Side-chain swaps in a nanobody against a DUF4440 protein

The target is a DUF4440 domain-containing protein from Ditylenchus destructor.

Target sequence: MPLSQKEVDCLMHGLEEEFRKAFTDRDAKAIAELYHPQATLVFTGVKCDYGREAILKTYQEFMAAAPAPFQIFPELNAEAANGEYLITRGKYTWKDDEKKHYEQVFKKGADGKYLIYHDEFTP

Starting nanobody, numbered sequentially along the chain: QVQLVETGGGSVQAGDSLTLSCAASERNVFDGSVGWYRQVPGKEREPVAALGYIMDFTNYADSVEGRFTISRDNAKNTMYLRMSSLKPEDTAVYYCAAYDKDSDTNEFDYWGQGTQVTVSS

Folding the sequences together gives this model.
């Protein structure tokens, strides 16, 4: 059965909060574990990471600079294949910064947990 | 080996401005995450400012927010810390730092030797 829009929105909110906690804790390893082992992380026009090891290294470097918490403004939350995938897109900011584009795809695992399968940010 | 060298330190009066520079011995050292730290004798080195990798975010210590600005000029292979409205409590040795892209840690890897900034009342 397809997920309702309310169910999708609720799941996405929970997944965002899990990511936000790991990011606020500056825990690059915890962040990397929120990604699928074969995930892609793309900084549009700049670089692409493939797989959890590369993604970990990127977040390790981000955390060296001690980034401020980000804010997101979702514009679309959707599902596909009876909840096998969740898709979200919208805008994000650092405090008082220009709104920039993001898009993420989550994939449901055998244990029912969603991991980030594709993650793209406009730098 | 990568070497970072700070310049522009010195003695100034409270309220003055000062710009520190950090030059790298090799190209592309400042393409990644970069930062400035400071240390008062007898205290631990503390972060002052950082500029993030591939994304244009900045992070400043609360005590310098609005007064200090980190920037870089990759064409000149140089990083800067512009310090305005200086206070006596800004007196410290200032260190520039850069992240090694091959690092396995959340820590800056390349460090300069430091430059003294002294702010008199």
């Amino acid at each position: 059965m397809p997920l309702s829009q309310k169910e999708v929105d609720c799941l996405m909110h929970g997944l965002e909060e899990e990511f936000r906690k790991a990011f606020t804790d500056r825990d690059a390893k915890a962040i990397a574990e929120l990604y699928h082992p074969q995930a892609t992380l793309v900084f549009t026009g700049v670089k692409c990471d493939y797989g959890r090891e590369a993604i970990l290294k990127t977040y390790q470097e981000f955390m060296a600079a001690a980034p401020a918490p980000f804010q997101i403004f979702p514009e679309l939350n959707a599902e596909a294949a009876n909840g096998e995938y969740l898709i979200t897109r919208g805008k994000y900011t650092w405090k008082d910064d220009e709104k920039k584009h993001y898009e993420q795809v989550f994939k449901k695992g055998a244990d029912g947990k969603y991991l980030i399968y594709h993650d793209e940010f406009t730098p | 080996q990568v070497q970072l060298v700070e310049t522009g330190g010195g003695s100034v009066q409270a309220g003055d401005s000062l710009t520190l520079s950090c030059a790298a011995s090799e190209r592309n050292v400042f393409d990644g995450s970069v930062g400035w730290y400071r240390q008062v004798p007898g205290k631990e080195r503390e972060p002052v400012a950082a500029l993030g990798y591939i994304m244009d975010f900045t992070n400043y210590a609360d005590s310098v927010e609005g007064r200090f600005t980190i920037s870089r000029d990759n064409a000149k292979n140089t990083m800067y810390l512009r310090m305005s409205s200086l206070k006596p409590e800004d007196t410290a040795v200032y260190y520039c730092a850069a992240y090694d892209k091959d690092s396995d840690t959340n820590e800056f890897d390349y460090w300069g030797q430091g430059t003294q900034v002294t702010v008199s009342s």

Every structure and every verdict on binding here comes from prediction rather than measurement.

1. Thr105Gly removes a side chain in the binder's CDR3 that only grazes target Gln60. The swap presumably makes the binder far inferior to the starting sequence, which remains the working design. No reliable pose emerges. So faint a contact cannot explain the loss; glycine may make the loop too flexible.

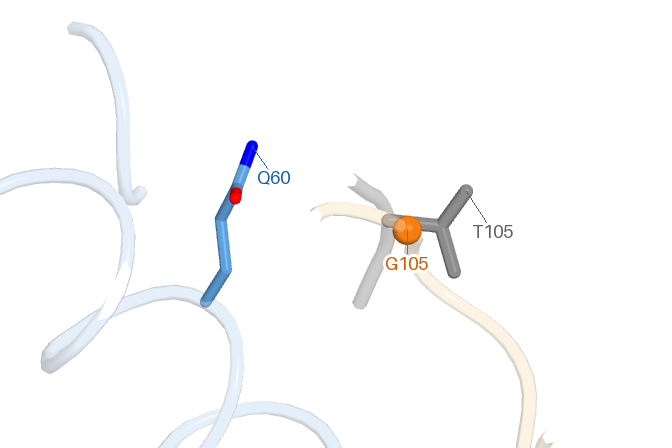
Thr105Gly overlaid on the earlier pose near target Gln60, with the old residue gray, the new one orange and the target blue. Dashes in these pictures mark polar contacts in a single prediction; the discussion ignores those that don't recur across predictions.

2. Gly32Arg adds a long, positive side chain in CDR1, where glycine brushes target Glu61. The change is probably neutral for predicted binding and is not kept. Arg32 lies against Glu61 and forms a salt bridge with it, while binder Ile54 loses contact with target Phe62. The charge pair may only repay the cost of shedding water and immobilizing arginine.

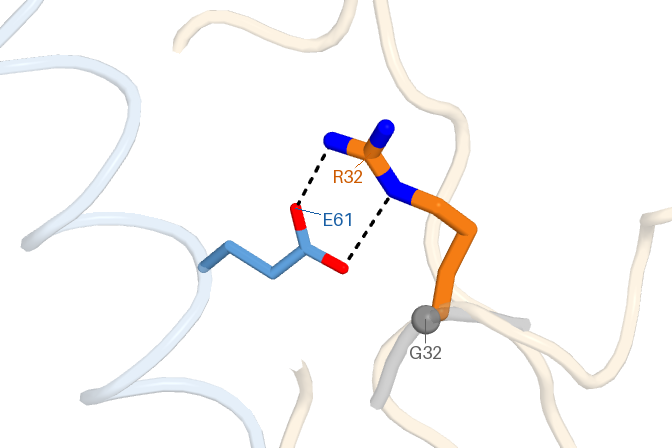
Gly32Arg beside target Glu61.

3. Tyr99Gln replaces a CDR3 ring that rests on Gln60, Glu61 and Ala64 of a target helix. Introduced into the working design, it produces a large loss in predicted binding, so tyrosine stays. Gln99 still meets Glu61 and Ala64 but not Gln60. Binder Ser33 loses part of its hold on Glu61, although binder Tyr53 and Asp102 gain hydrogen bonds to target Glu61 and Lys57, respectively. The broad ring plausibly seats the helix in a way these bonds cannot replace.

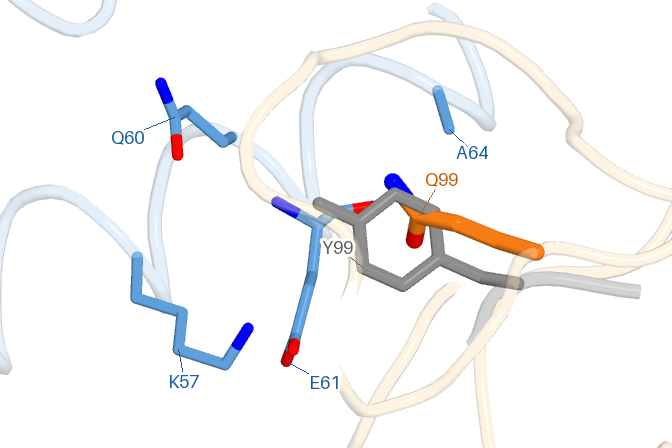
Tyr99Gln with target Lys57, Gln60, Glu61 and Ala64.

4. Met55Val shortens a CDR2 side chain nestled among target Phe43, Phe62, Tyr92, Trp94 and Pro123. Under this swap, predicted affinity drops sharply, and methionine stays. The variant cannot be placed with confidence. Short, branched valine probably cannot reach into the aromatic pocket that flexible methionine fills.

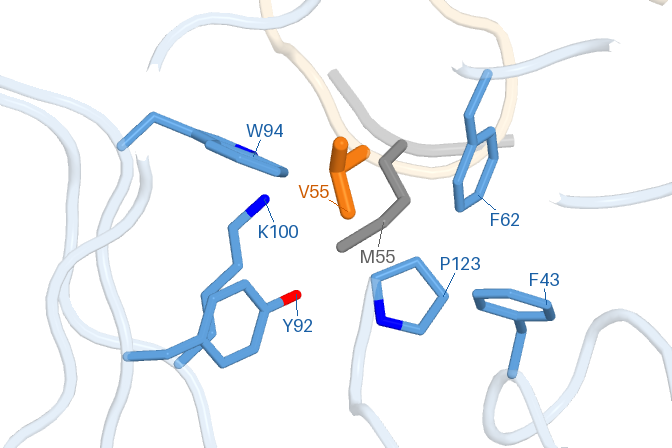
Met55Val overlaid on the earlier pose among target Phe43, Phe62, Tyr92, Trp94 and Pro123.

5. Tyr99Lys, Thr105Asp and Phe108Tyr change CDR3 together. Tyr99 covers target Gln60, Glu61 and Ala64, Thr105 grazes Gln60, and Phe108 leans on Ala64. The variant is predicted to be far inferior to the working design and is dropped. The new residues keep those contacts, and Tyr108 adds a hydrogen bond to the Ala64 backbone. Binder Ile54 leaves target Phe62, but that was tolerated in step 2, so the contacts do not explain the result.

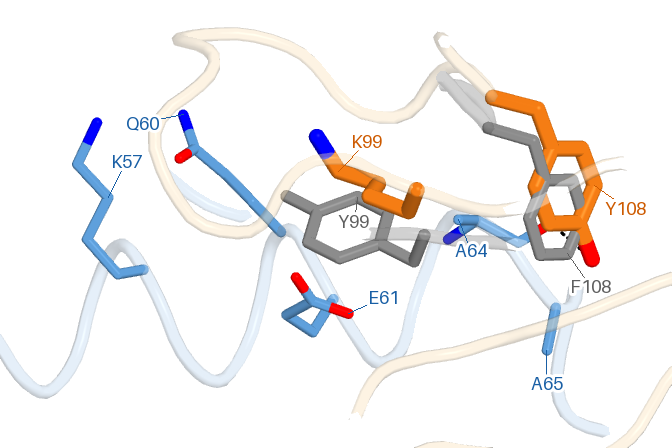
Tyr99Lys and Phe108Tyr with target Gln60, Glu61, Ala64 and Ala65.

6. Tyr53Trp and Phe57Leu in CDR2 accompany Asn106Tyr in CDR3. Tyr53 touches target Lys47, Glu61 and Phe62; Phe57 touches target Ala65, Pro67 and Trp94; Asn106 touches target Gln60 and Met63. The prediction is a much worse binder, and none of the swaps is kept. There is no dependable pose. The enlarged side chains may crowd the helix, but their effects cannot be separated from the leucine's.

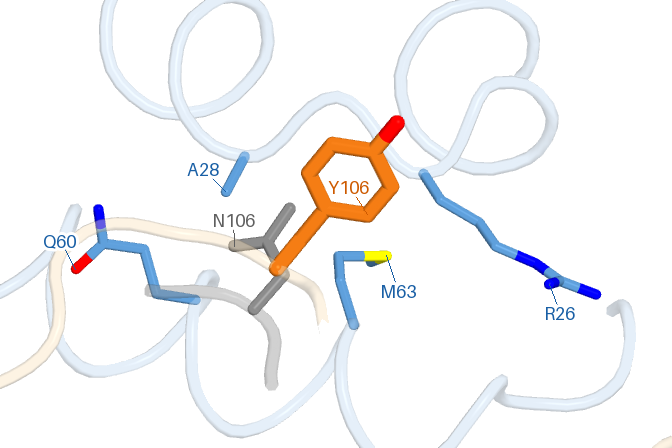
Asn106Tyr with target Arg26, Ala28, Gln60 and Met63.

7. Lys101Pro puts a rigid residue at a CDR3 position with no lasting target contact. It produces no net change in predicted binding and is not adopted. Pro101 skims target Glu61, and binder Asn106 gains a main-chain hydrogen bond with the backbone of target Ala64. The loop apparently tolerates proline here and has little need of the charge.

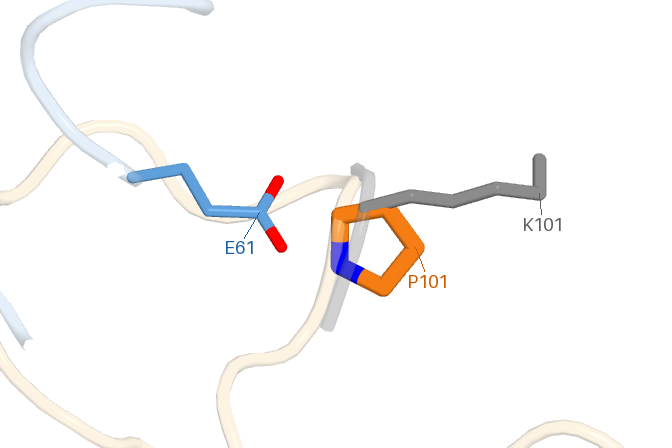
Lys101Pro near target Glu61.

8. Gly52Met, Tyr53Gly and Phe57Val redistribute bulk across CDR2. Gly52 just reaches target Ala65, Tyr53 lies against target Lys47, Glu61 and Phe62, and Phe57 against target Ala65, Pro67 and Trp94. Predicted affinity goes up, and all three swaps enter the working design. Met52 now contacts Phe62, Ala65, Pro67 and Trp94, while Gly53 hardly meets the target and Val57 retains only Trp94. The backbones of binder Asn106 and target Ala64 also form a hydrogen bond. Methionine may fit this hydrophobic patch better than the rings did, with its smaller neighbors making room, though no swap is tested alone.

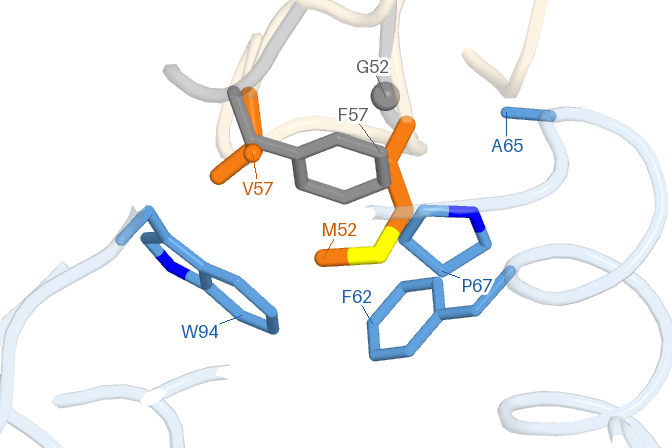
Gly52Met and Phe57Val with target Phe62, Ala65, Pro67 and Trp94.

9. Ser33Asn enlarges a CDR1 residue that sits against target Glu61, bonding to it through its own backbone and to the Glu61 backbone through its hydroxyl. The binder is predicted to be far inferior to the working design, so serine stays. No trustworthy pose results. Although also polar, asparagine is probably too large to reproduce this close geometry.

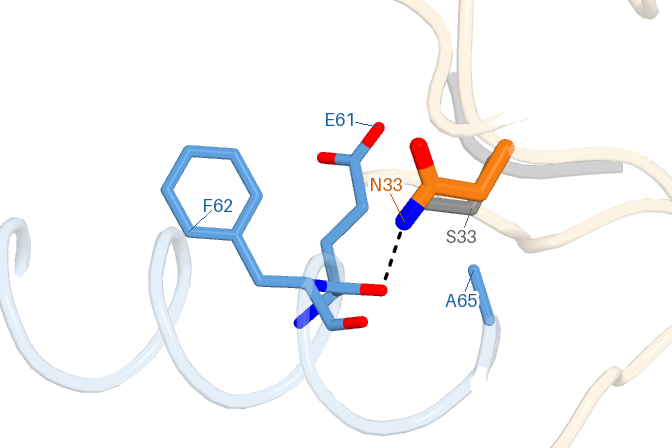
Ser33Asn with target Glu61, Phe62 and Ala65.

10. Ser33Arg trades the same hydrogen-bonding serine for a positive charge beside target Glu61. This is probably a much worse binder by prediction, and it is discarded. The pose is again unresolved. Taken with asparagine, the result suggests that small size and a well-placed hydroxyl matter more here than complementary charge.

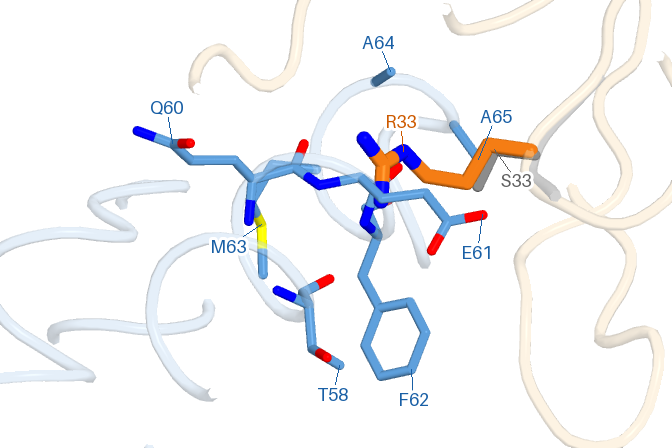
Ser33Arg overlaid on the earlier pose near target Gln60, Glu61, Phe62 and Ala65.

11. Asp102Asn removes a negative charge from CDR3 at a glancing contact with target Lys57. It produces no net change in computed binding, and aspartate stays. Asn102 touches Lys57 just as lightly, suggesting that the opposite charges contribute little.

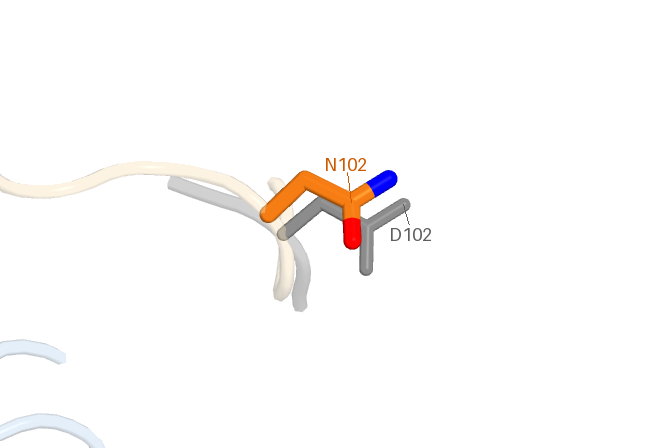
Asp102Asn, with no target residue close enough to draw.

12. Asn106Leu replaces a CDR3 residue that rests on target Met63 and hydrogen-bonds to the backbones of target Arg26 and Ala64. Predicted affinity holds steady, and the working design is unchanged. Leu106 lies against target Gln60 and Met63 and bonds to Arg26 through its own backbone, but loses the Ala64 bond. Added nonpolar contact may offset the lost polar interactions.

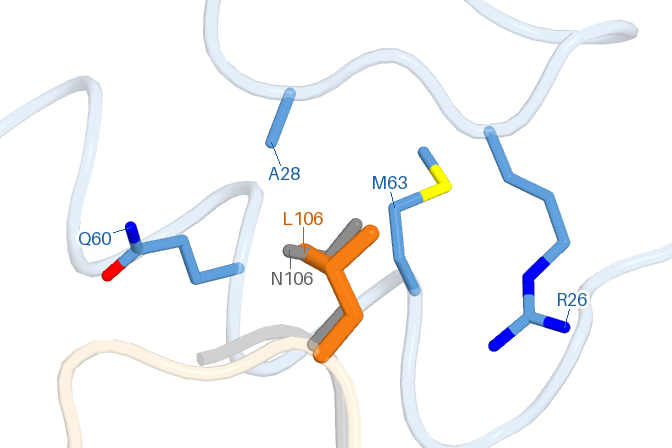
Asn106Leu with target Arg26, Ala28, Gln60 and Met63.

13. Gly32Pro, Val57Phe and Asp104Ser alter CDR1, CDR2 and CDR3, respectively. Gly32 brushes target Glu61, Val57 meets target Trp94, and the Asp104 backbone bonds to target Gln60. Together they presumably make the binder far inferior in the model, and they are dropped. Each new residue keeps its partner, with Pro32 pressing more closely on Glu61. However, binder Met52 loses Trp94, and the hydroxyl of binder Ser33 shifts from Glu61's backbone to its side chain. Proline may distort CDR1, or the restored ring may displace methionine; neither effect is isolated.

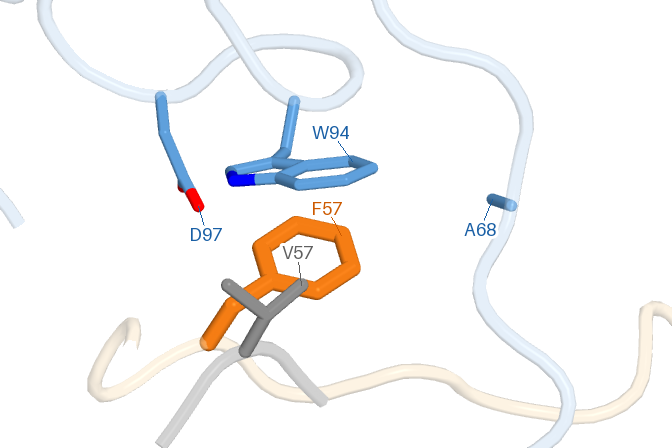
Val57Phe with target Ala68, Trp94 and Asp97.

14. Met52Phe and Asn59Phe in CDR2 join Phe108Glu in CDR3. Met52 covers target Phe62, Ala65, Pro67 and Trp94, Asn59 bonds to the backbones of target Ala65 and Ala66, and Phe108 rests on target Ala64. The variant is expected to bind far worse and is set aside. It has no convincing pose. Crowding at position 52, lost hydrogen bonds at 59 and a charge against nonpolar surface at 108 are all possible causes.

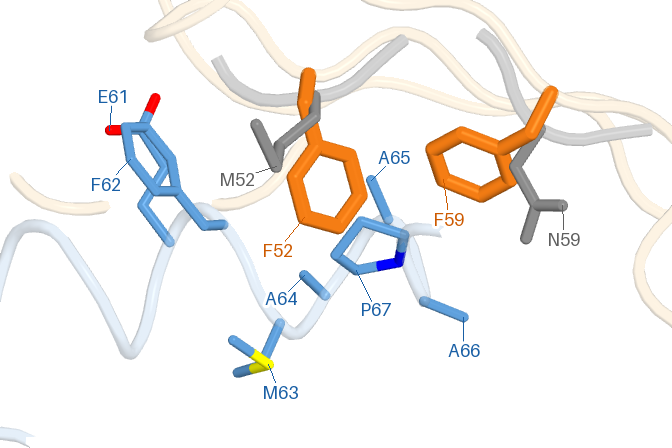
Met52Phe and Asn59Phe overlaid on the earlier pose along target Glu61 to Pro67.

15. Ala50Thr adds a hydroxyl and a methyl group to a CDR2 residue touching target Ala65. It produces a gain in predicted binding and joins the working design. Thr50 preserves that contact and adds a hydrogen bond to the Ala65 backbone. The likely benefit is a polar bond gained without sacrificing the existing fit.

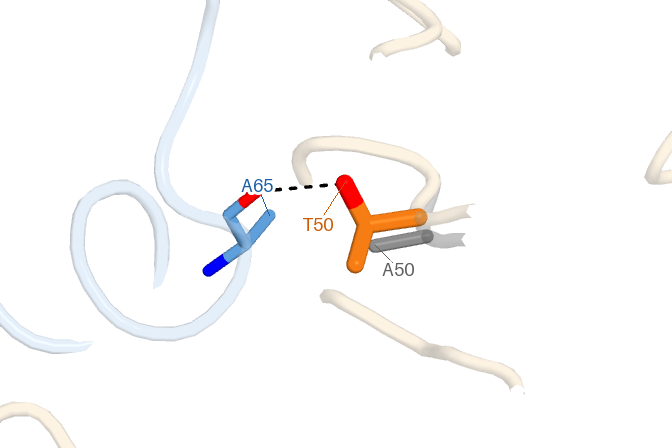
Ala50Thr beside target Ala65.

16. Glu107Arg reverses a charge in CDR3 where the binder skims target Ala64. Modelled affinity holds steady, so glutamate stays. Arg107 is equally peripheral, while binder Asn106 gains contact with target Gln60. Position 107 probably faces mostly solvent, where either charge serves.

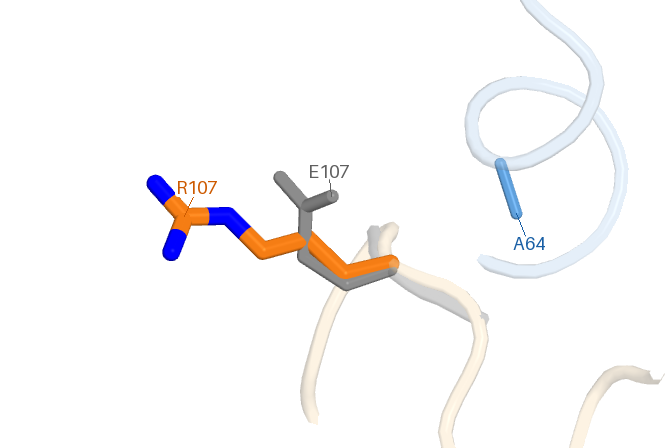
Glu107Arg near target Ala64.

17. Thr105Tyr, Glu107Met and Phe108Leu all fall in CDR3. Thr105 and Glu107 lightly touch target Gln60 and Ala64, respectively, while Phe108 spans target Ala64 and Ala65. The variant is predicted to be inferior to the working design and is not kept. Tyr105 and Met107 remain marginal, binder Asn106 gains contact with Gln60, and Leu108 reaches only Ala64. Reduced coverage of the helix may contribute, but the other swaps could share responsibility.

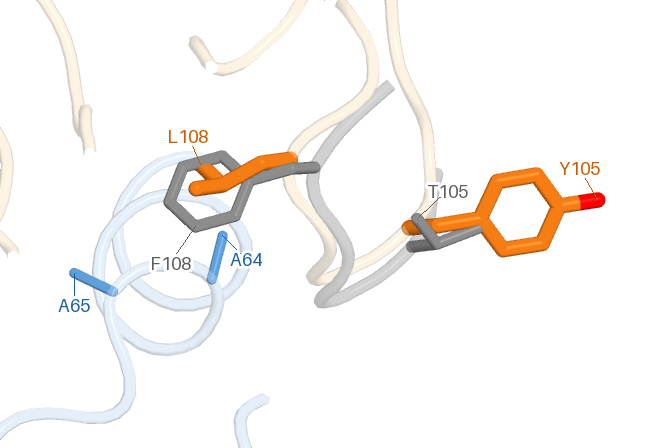
Phe108Leu and Thr105Tyr with target Ala64 and Ala65.

The best design overall carries Ala50Thr, Gly52Met, Tyr53Gly and Phe57Val. It is predicted to bind better than the start, with moderate confidence in its modelled interface.

Final sequence: QVQLVETGGGSVQAGDSLTLSCAASERNVFDGSVGWYRQVPGKEREPVATLMGIMDVTNYADSVEGRFTISRDNAKNTMYLRMSSLKPEDTAVYYCAAYDKDSDTNEFDYWGQGTQVTVSS

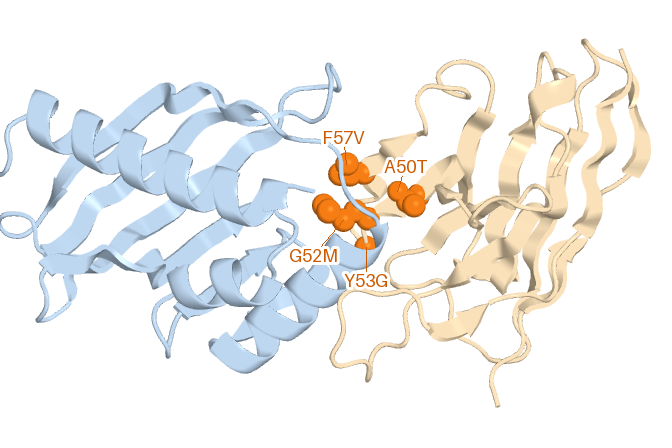
The final complex, with the target pale blue, the binder pale orange and the side chains that differ from the start as orange spheres.

Against this target, the predictions favor flexible hydrophobic side chains in CDR2. Binder Met55 reaches target Phe43, Phe62, Tyr92 and Pro123, while binder Met52, accompanied by small residues at 53 and 57, covers target Phe62, Ala65, Pro67 and Trp94.

Along the target's helix and the following loop, they favor compact polar residues that bond to its backbone: binder Ser33 to Glu61, Thr50 to Ala65 and Asn59 to Ala66. They also favor a ring at binder position 99 over target Gln60, Glu61 and Ala64, and perhaps one at 108, although 59 and 108 are changed only in combinations.

The swaps to avoid in the binder are enlarging Ser33, shortening Met55, removing the Tyr99 ring and putting glycine at 105. Changing charge at the peripheral positions 32, 101, 102 and 107 brings no predicted gain, even when a salt bridge forms.